# Design review of a nanobody against a DUF3892 domain protein

Target, a DUF3892 domain-containing protein from a Betaproteobacteria bacterium: MRISCVNTQWVGGIEEISGVGGTERDGSPWTSPVGAVIAAIQDGRPYFVLTPVQALLVSVYVDAAGRKRLKAGFDEDDARLLRLARCA

Starting nanobody (VHH): QVQLQESGGGLVQSGGSLRLSCAASRNISSFEGMGWYRQAPGNQRELVASITSSGTTDYVDSVKGRFTISRDIAENTVYLQMNSLNPEDTAVYYCKGVLRINRVDYDYWGKGTQVTVSS

Folding the sequences together gives this model.
């Protein structure tokens, strides 16, 4: 499933991803809470983002506080995802 | 139970070459990706080069054409060939491995090896 946009929220002065979204093949928009996407990826459902040169799988990682979060490919954190357009 | 051990650092003159090695305590084909990072005093640690389990490589712009990441699966080792070194390359170089366990990625780091490039 292609992610092309993100929703964010501010937690303690830090912008965090709260959801992701994109467009289905029929042009219909979709969004999903970040927790639902994490669960779906852990169940084996593939999500990806496009760069100018390749598709990157979206992965689940654990941050320093022990929380599960999303990242693109083998990035250290969600910085690349945060650069996506906002869904709203 | 993941251990990464860097070697091959040292002092070299500008224009010289070094080859860094990162020996892993487990089969490197089991990592989703591996890479080299560096940290100079007063700076944040930065990605230098990475290689995925499929062999796809990536480099930071400042080292393209000078550095080459590679791996030897039989020796469980990832290498960084560093050519045309300059003083700006002076840093502690760290090896990183990414394991995927139950579809969650975990980063593992070596202790680092010092590279010093004199003018």

The site comprised target strand residues including Q54, L56, S59 to V62 and K71, a loop from G73 to E76, and the helical residues Q42 and R80. In the starting design, CDR3 lay along the strand around target V60, while binder T52 and V98 rested against target F74. Numbering runs sequentially along each chain, without an antibody scheme. All structures and outcomes here were computed, and none was measured.

Each variant made one replacement in the current lead, initially the starting design, and was compared with it.

## V to G at position 104

Replacing V with G at position 104 lowered predicted binding, and the lead was kept. This CDR3 valine had nestled against target Q42, V60 and Y61. The variant gave no reliable pose, but glycine presumably left that surface uncovered and made the loop more flexible.

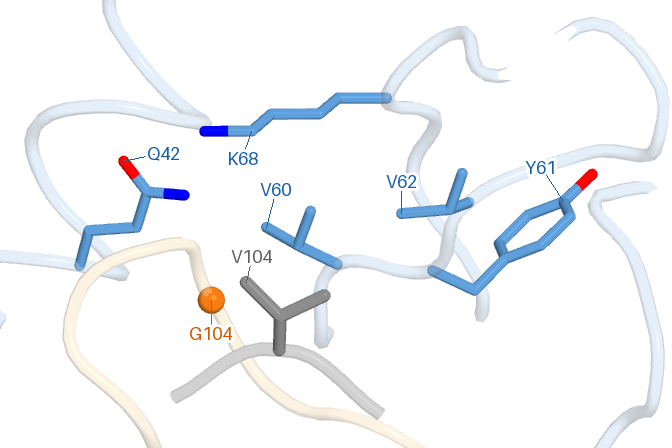
V to G at position 104 near target Q42, V60 and Y61, with the old side chain gray, the new one orange and target residues blue. In every panel, a dashed line is a polar contact in that particular model; only those that persist from model to model count as bonds in the text.

## D to Q at position 105

D to Q at position 105 was a predicted regression and was dropped. This CDR3 aspartate had hydrogen-bonded to target S59, paired backbones with V60, and lain against K71 in a salt bridge. The variant could not be placed with confidence. Glutamine is longer and neutral, so losing the charge pair was a plausible cause.

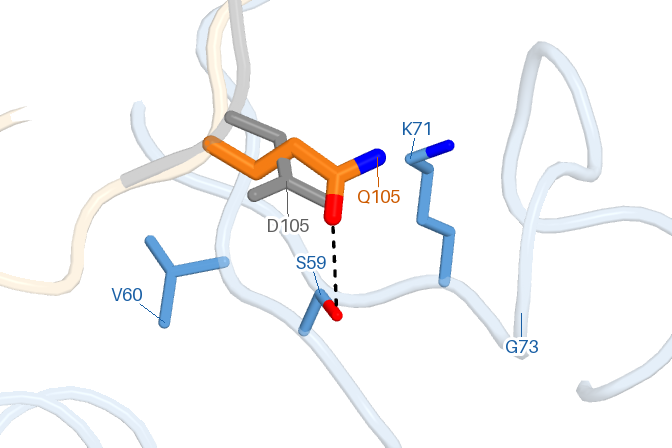
D to Q at position 105, with target S59, V60, K71 and G73.

## V to L at position 104

Putting L in place of V at position 104 loosened the modelled grip, so valine stayed. No dependable pose emerged to compare with valine's fit against target Q42, V60 and Y61. With glycine also unfavorable, this spot seemed to need a particular size and shape, perhaps the compact β-branched form that suits an extended backbone.

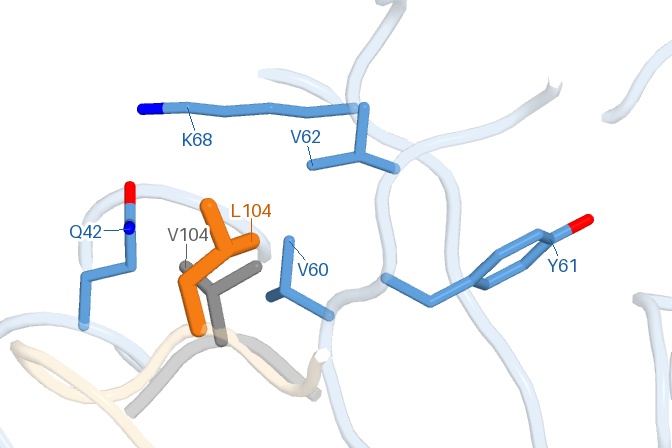
V to L at position 104, with target Q42, V60, Y61, V62 and K68.

## T to Q at position 56

With T changed to Q at position 56, the predicted hold was neither tighter nor looser, and the lead stood. Both side chains only grazed target Q54 from CDR2. The longer amide apparently found no useful partner.

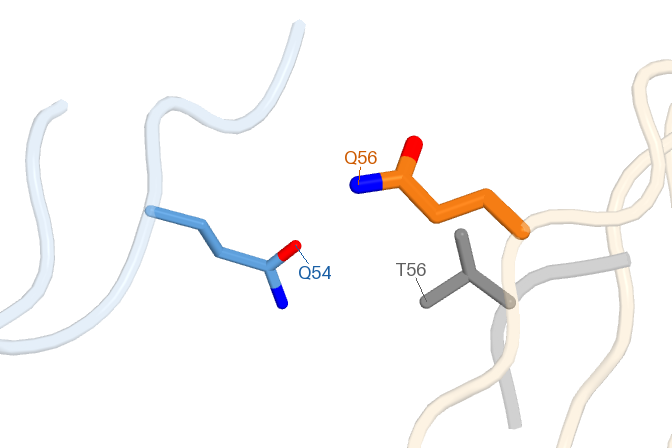
T to Q at position 56, beside target Q54.

## T to W at position 56

After T to W at position 56, the modelled interface was about as stable as before, so threonine remained. Tryptophan also just brushed target Q54, suggesting that there was no pocket here for a large ring to fill.

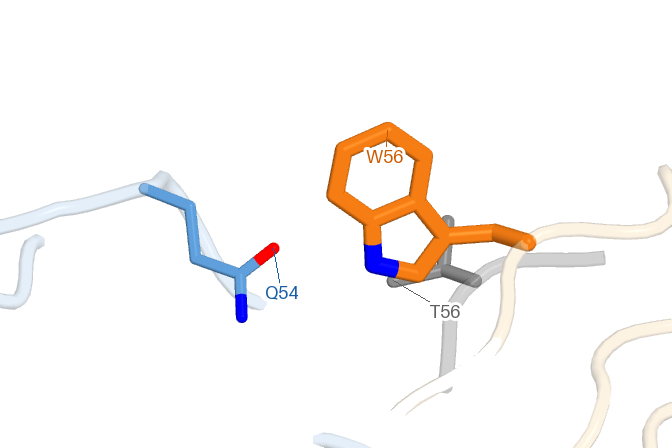
T to W at position 56, beside target Q54.

## D to Y at position 105

D to Y at position 105 sent predicted binding downward and was not kept. Its pose was too uncertain to interpret. Like glutamine, tyrosine is larger than aspartate and uncharged, which supported the inference that target S59 and K71 favored a small acid.

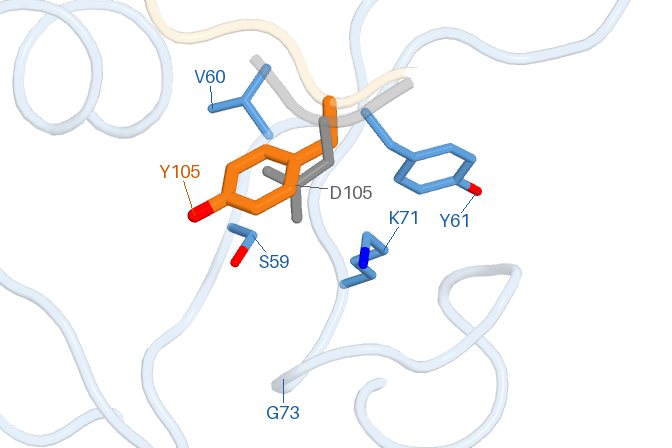
D to Y at position 105, laid onto the earlier design's pose, with target S59, V60, Y61, K71 and G73.

## R to G at position 103

R to G at position 103 was a predicted improvement and became the current lead. The CDR3 arginine had hydrogen-bonded to the backbone of target Q42 and rested on Q42 and G44, whereas glycine only skimmed Q42 and V60. Elsewhere, binder Y37, L47 and K96 closed around target F74. A more flexible loop may have let the nanobody settle differently, outweighing the local loss.

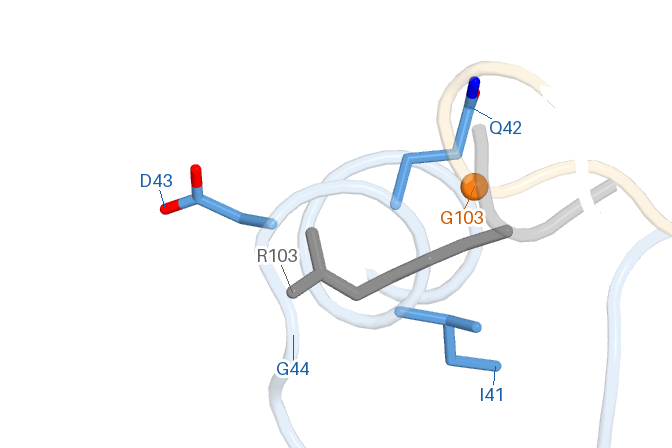
R to G at position 103, with target I41, Q42, D43 and G44.

## G to D at position 33

Introducing G to D at position 33 greatly weakened the predicted grip, and the variant was discarded. This CDR1 glycine had sat at the edge of target F74. No trustworthy pose was obtained, but aspartate may have crowded the ring or placed a charge against its nonpolar surface.

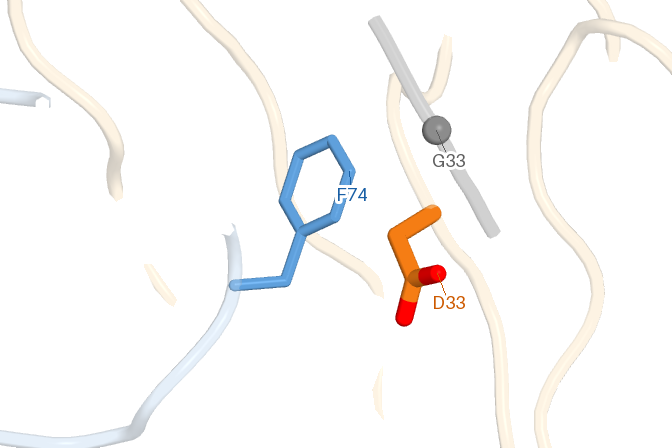
G to D at position 33, beside target F74.

## N to Y at position 102

Changing N to Y at position 102 made the computed hold looser, so asparagine stayed. Both versions of this CDR3 residue hydrogen-bonded to target Q42 through their own backbone. The ring added no contact, and the contacts did not explain the decline.

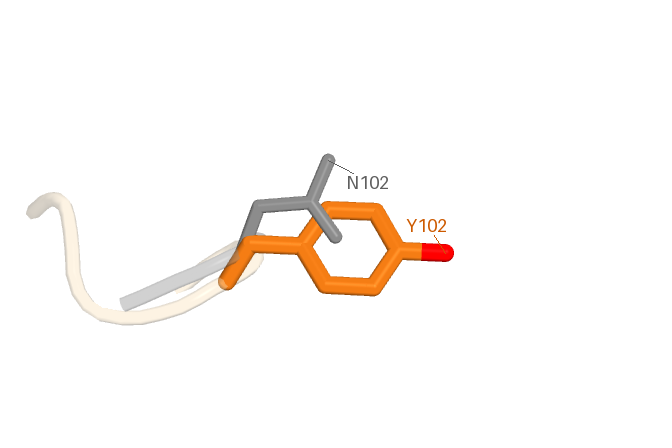
N to Y at position 102, with no target residue close enough to be drawn.

## S to R at position 50

After S to R at position 50, the modelled interface was less stable, and the lead was retained. The CDR2 serine had sat against target F74, which arginine scarcely reached. Binder Y37 lost its packing on F74 and its hydrogen bond to that residue's backbone, bonding to target E76 instead. Binder K96 replaced R45 as the salt-bridge partner of E76, and binder T52 met F74. The long, charged side chain seemed to disturb the ring's surroundings more than these new contacts could offset.

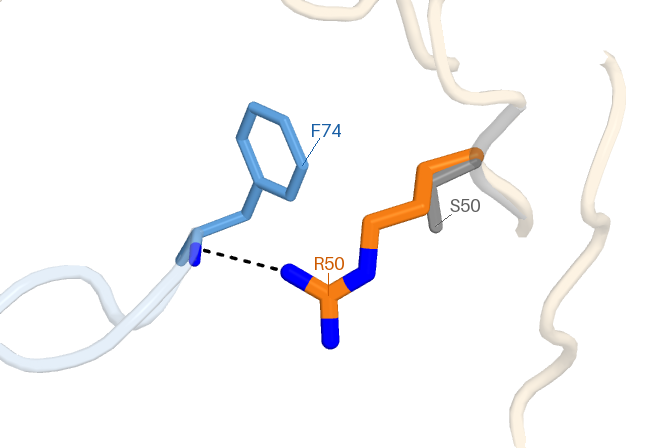
S to R at position 50 beside target F74, with the old binder laid onto the new pose.

## T to S at position 52

T to S at position 52 moved predicted binding upward, and this variant became the current lead. By this stage the CDR2 threonine had no consistent contact with the target, and serine had none either. The contacts therefore left the benefit of removing a methyl group unexplained.

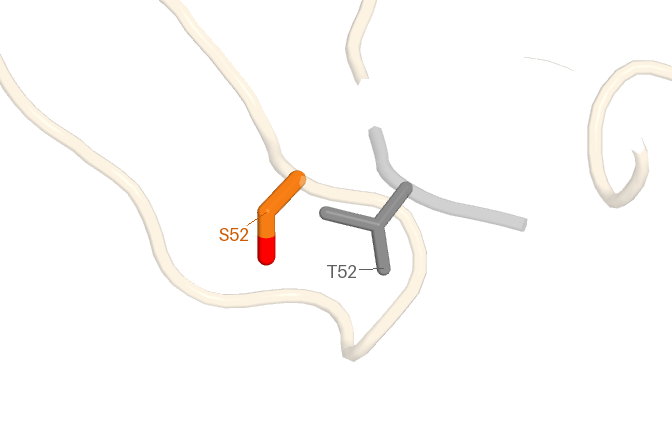
T to S at position 52, with no target residue near enough to be drawn.

## T to Y at position 56

T to Y at position 56 fell behind the current lead in predicted binding and was set aside. The faint contact with target Q54 disappeared, as did the salt bridge between binder R45 and target E76. Since tryptophan had been tolerated in an earlier lead, bulk alone was an unlikely explanation, and the distant salt bridge may have mattered more.

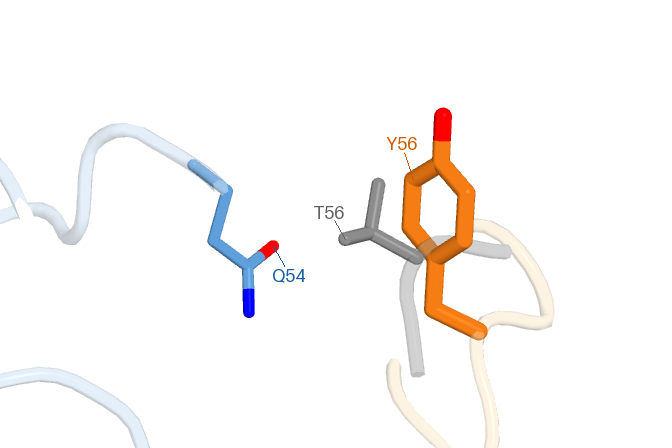
T to Y at position 56, shown with target Q54.

## G to A at position 35

Substituting A for G at position 35 loosened the predicted grip, so the lead was unchanged. Glycine, in CDR1, had lightly touched target F74, while alanine made no lasting contact. Binder S52 gained packing on F74, but binder Y37, L47 and K96 lost theirs. The methyl group apparently shifted the ring's seating without supplying a contact of its own.

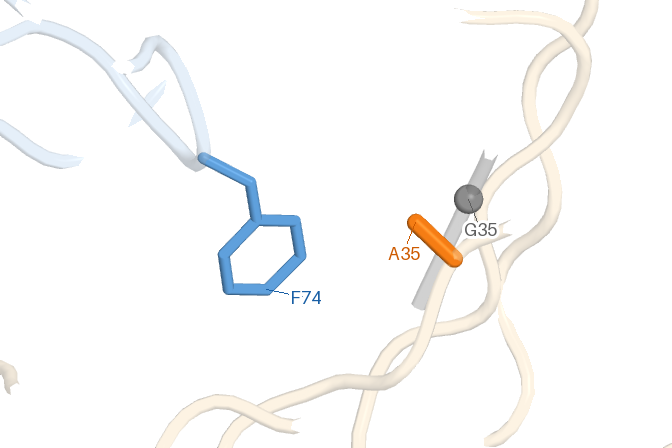
G to A at position 35, shown with target F74.

## G to V at position 35

With G changed to V at position 35, the predicted hold was tighter, and the variant became the current lead. As with alanine, binder S52 met target F74 while Y37, L47 and K96 stopped packing on it. Valine, however, pressed directly against the ring that glycine had only grazed. Its larger nonpolar surface probably repaid the rearrangement in a way alanine could not.

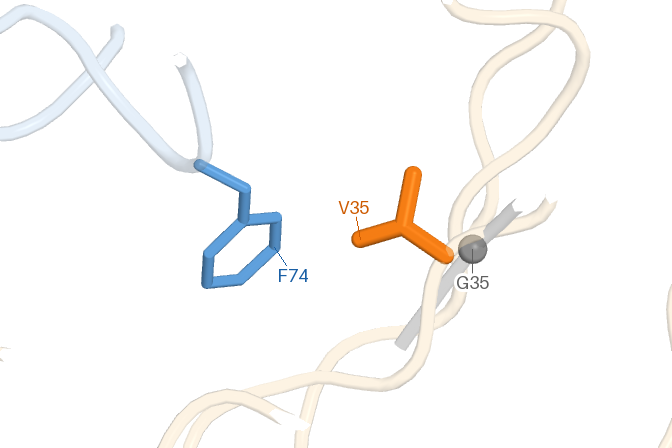
G to V at position 35, beside target F74.

## D to E at position 58

After D to E at position 58, the modelled interface was more stable, and glutamate was carried forward. The CDR2 aspartate had lain against target Q54 and hydrogen-bonded to it. Glutamate instead rested on target L56 and formed a salt bridge with target R80, while the backbone of binder T57 took up a hydrogen bond to Q54. The extra methylene seemed to give the same charge enough reach to find a positive partner.

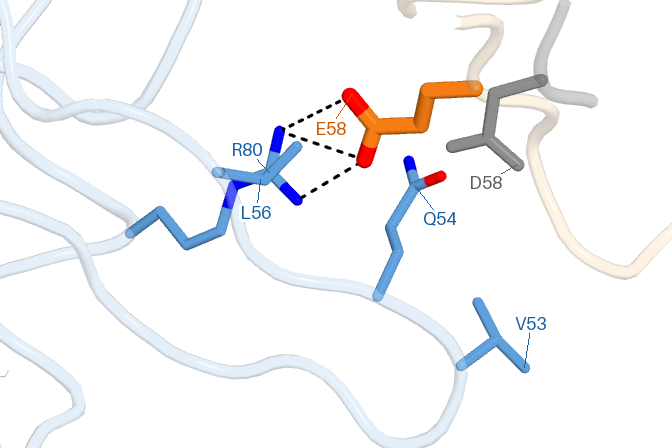
D to E at position 58, with target V53, Q54, L56 and R80.

## G to R at position 103

Returning G to R at position 103 left predicted binding about level, so glycine remained. Arginine recovered its hydrogen bond to the backbone of target Q42 and its packing on Q42 and G44, but binder Y37 no longer rested on target E76. These changes may have cancelled out. Glycine's earlier advantage evidently depended on the surrounding sequence.

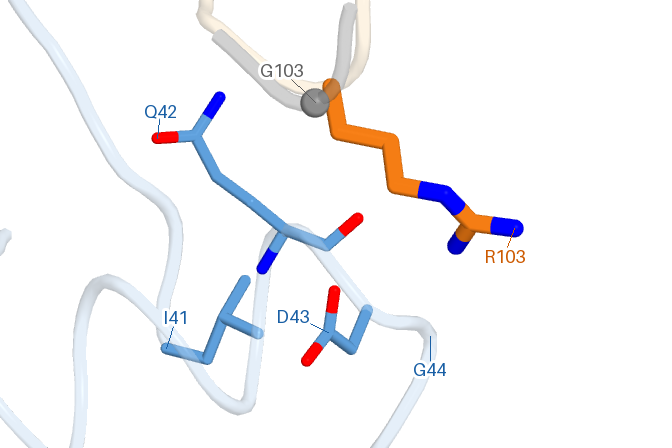
G to R at position 103, with target I41, Q42, D43 and G44.

## The final design

The best design overall: QVQLQESGGGLVQSGGSLRLSCAASRNISSFEGMVWYRQAPGNQRELVASISSSGTTEYVDSVKGRFTISRDIAENTVYLQMNSLNPEDTAVYYCKGVLRINGVDYDYWGKGTQVTVSS

It carried G to V at position 35, T to S at position 52, D to E at position 58 and R to G at position 103. Its interface was modelled with confidence, and its predicted binding was far better than the starting design's.

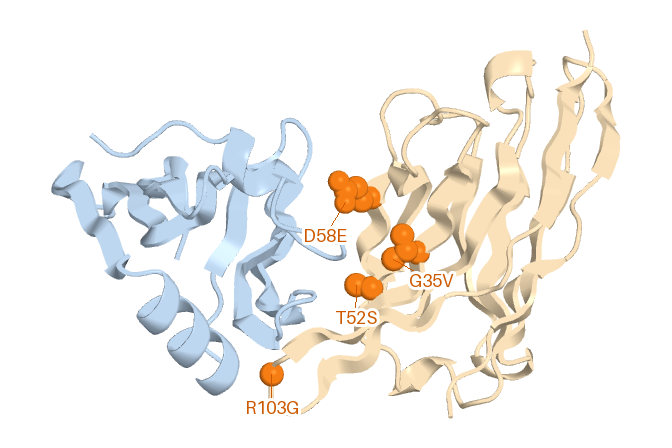
The final complex, with the target pale blue, the binder pale orange and side chains that differ from the start as orange spheres.

## What this target wants from a binder

Along the target strand, the predictions favored a compact valine at binder position 104 against Q42, V60 and Y61, and a short acid at 105 for S59 and K71. Glycine or leucine at 104 and larger neutral residues at 105 fared worse. Asparagine was preferred to tyrosine at 102, while 103 ultimately accepted glycine or arginine.

Around target F74, the predictions favored close packing, supplied by binder E32, V35, S52 and V98, with binder Y37 and K96 hydrogen-bonding to its backbone. They argued against aspartate at 33, arginine at 50 and alanine at 35.

The favored design also paired binder E58 with target R80 and binder R45 with target E76, which binder Y37 and W109 packed against. Larger side chains at position 56 brought no predicted gain, and tyrosine there was a predicted loss.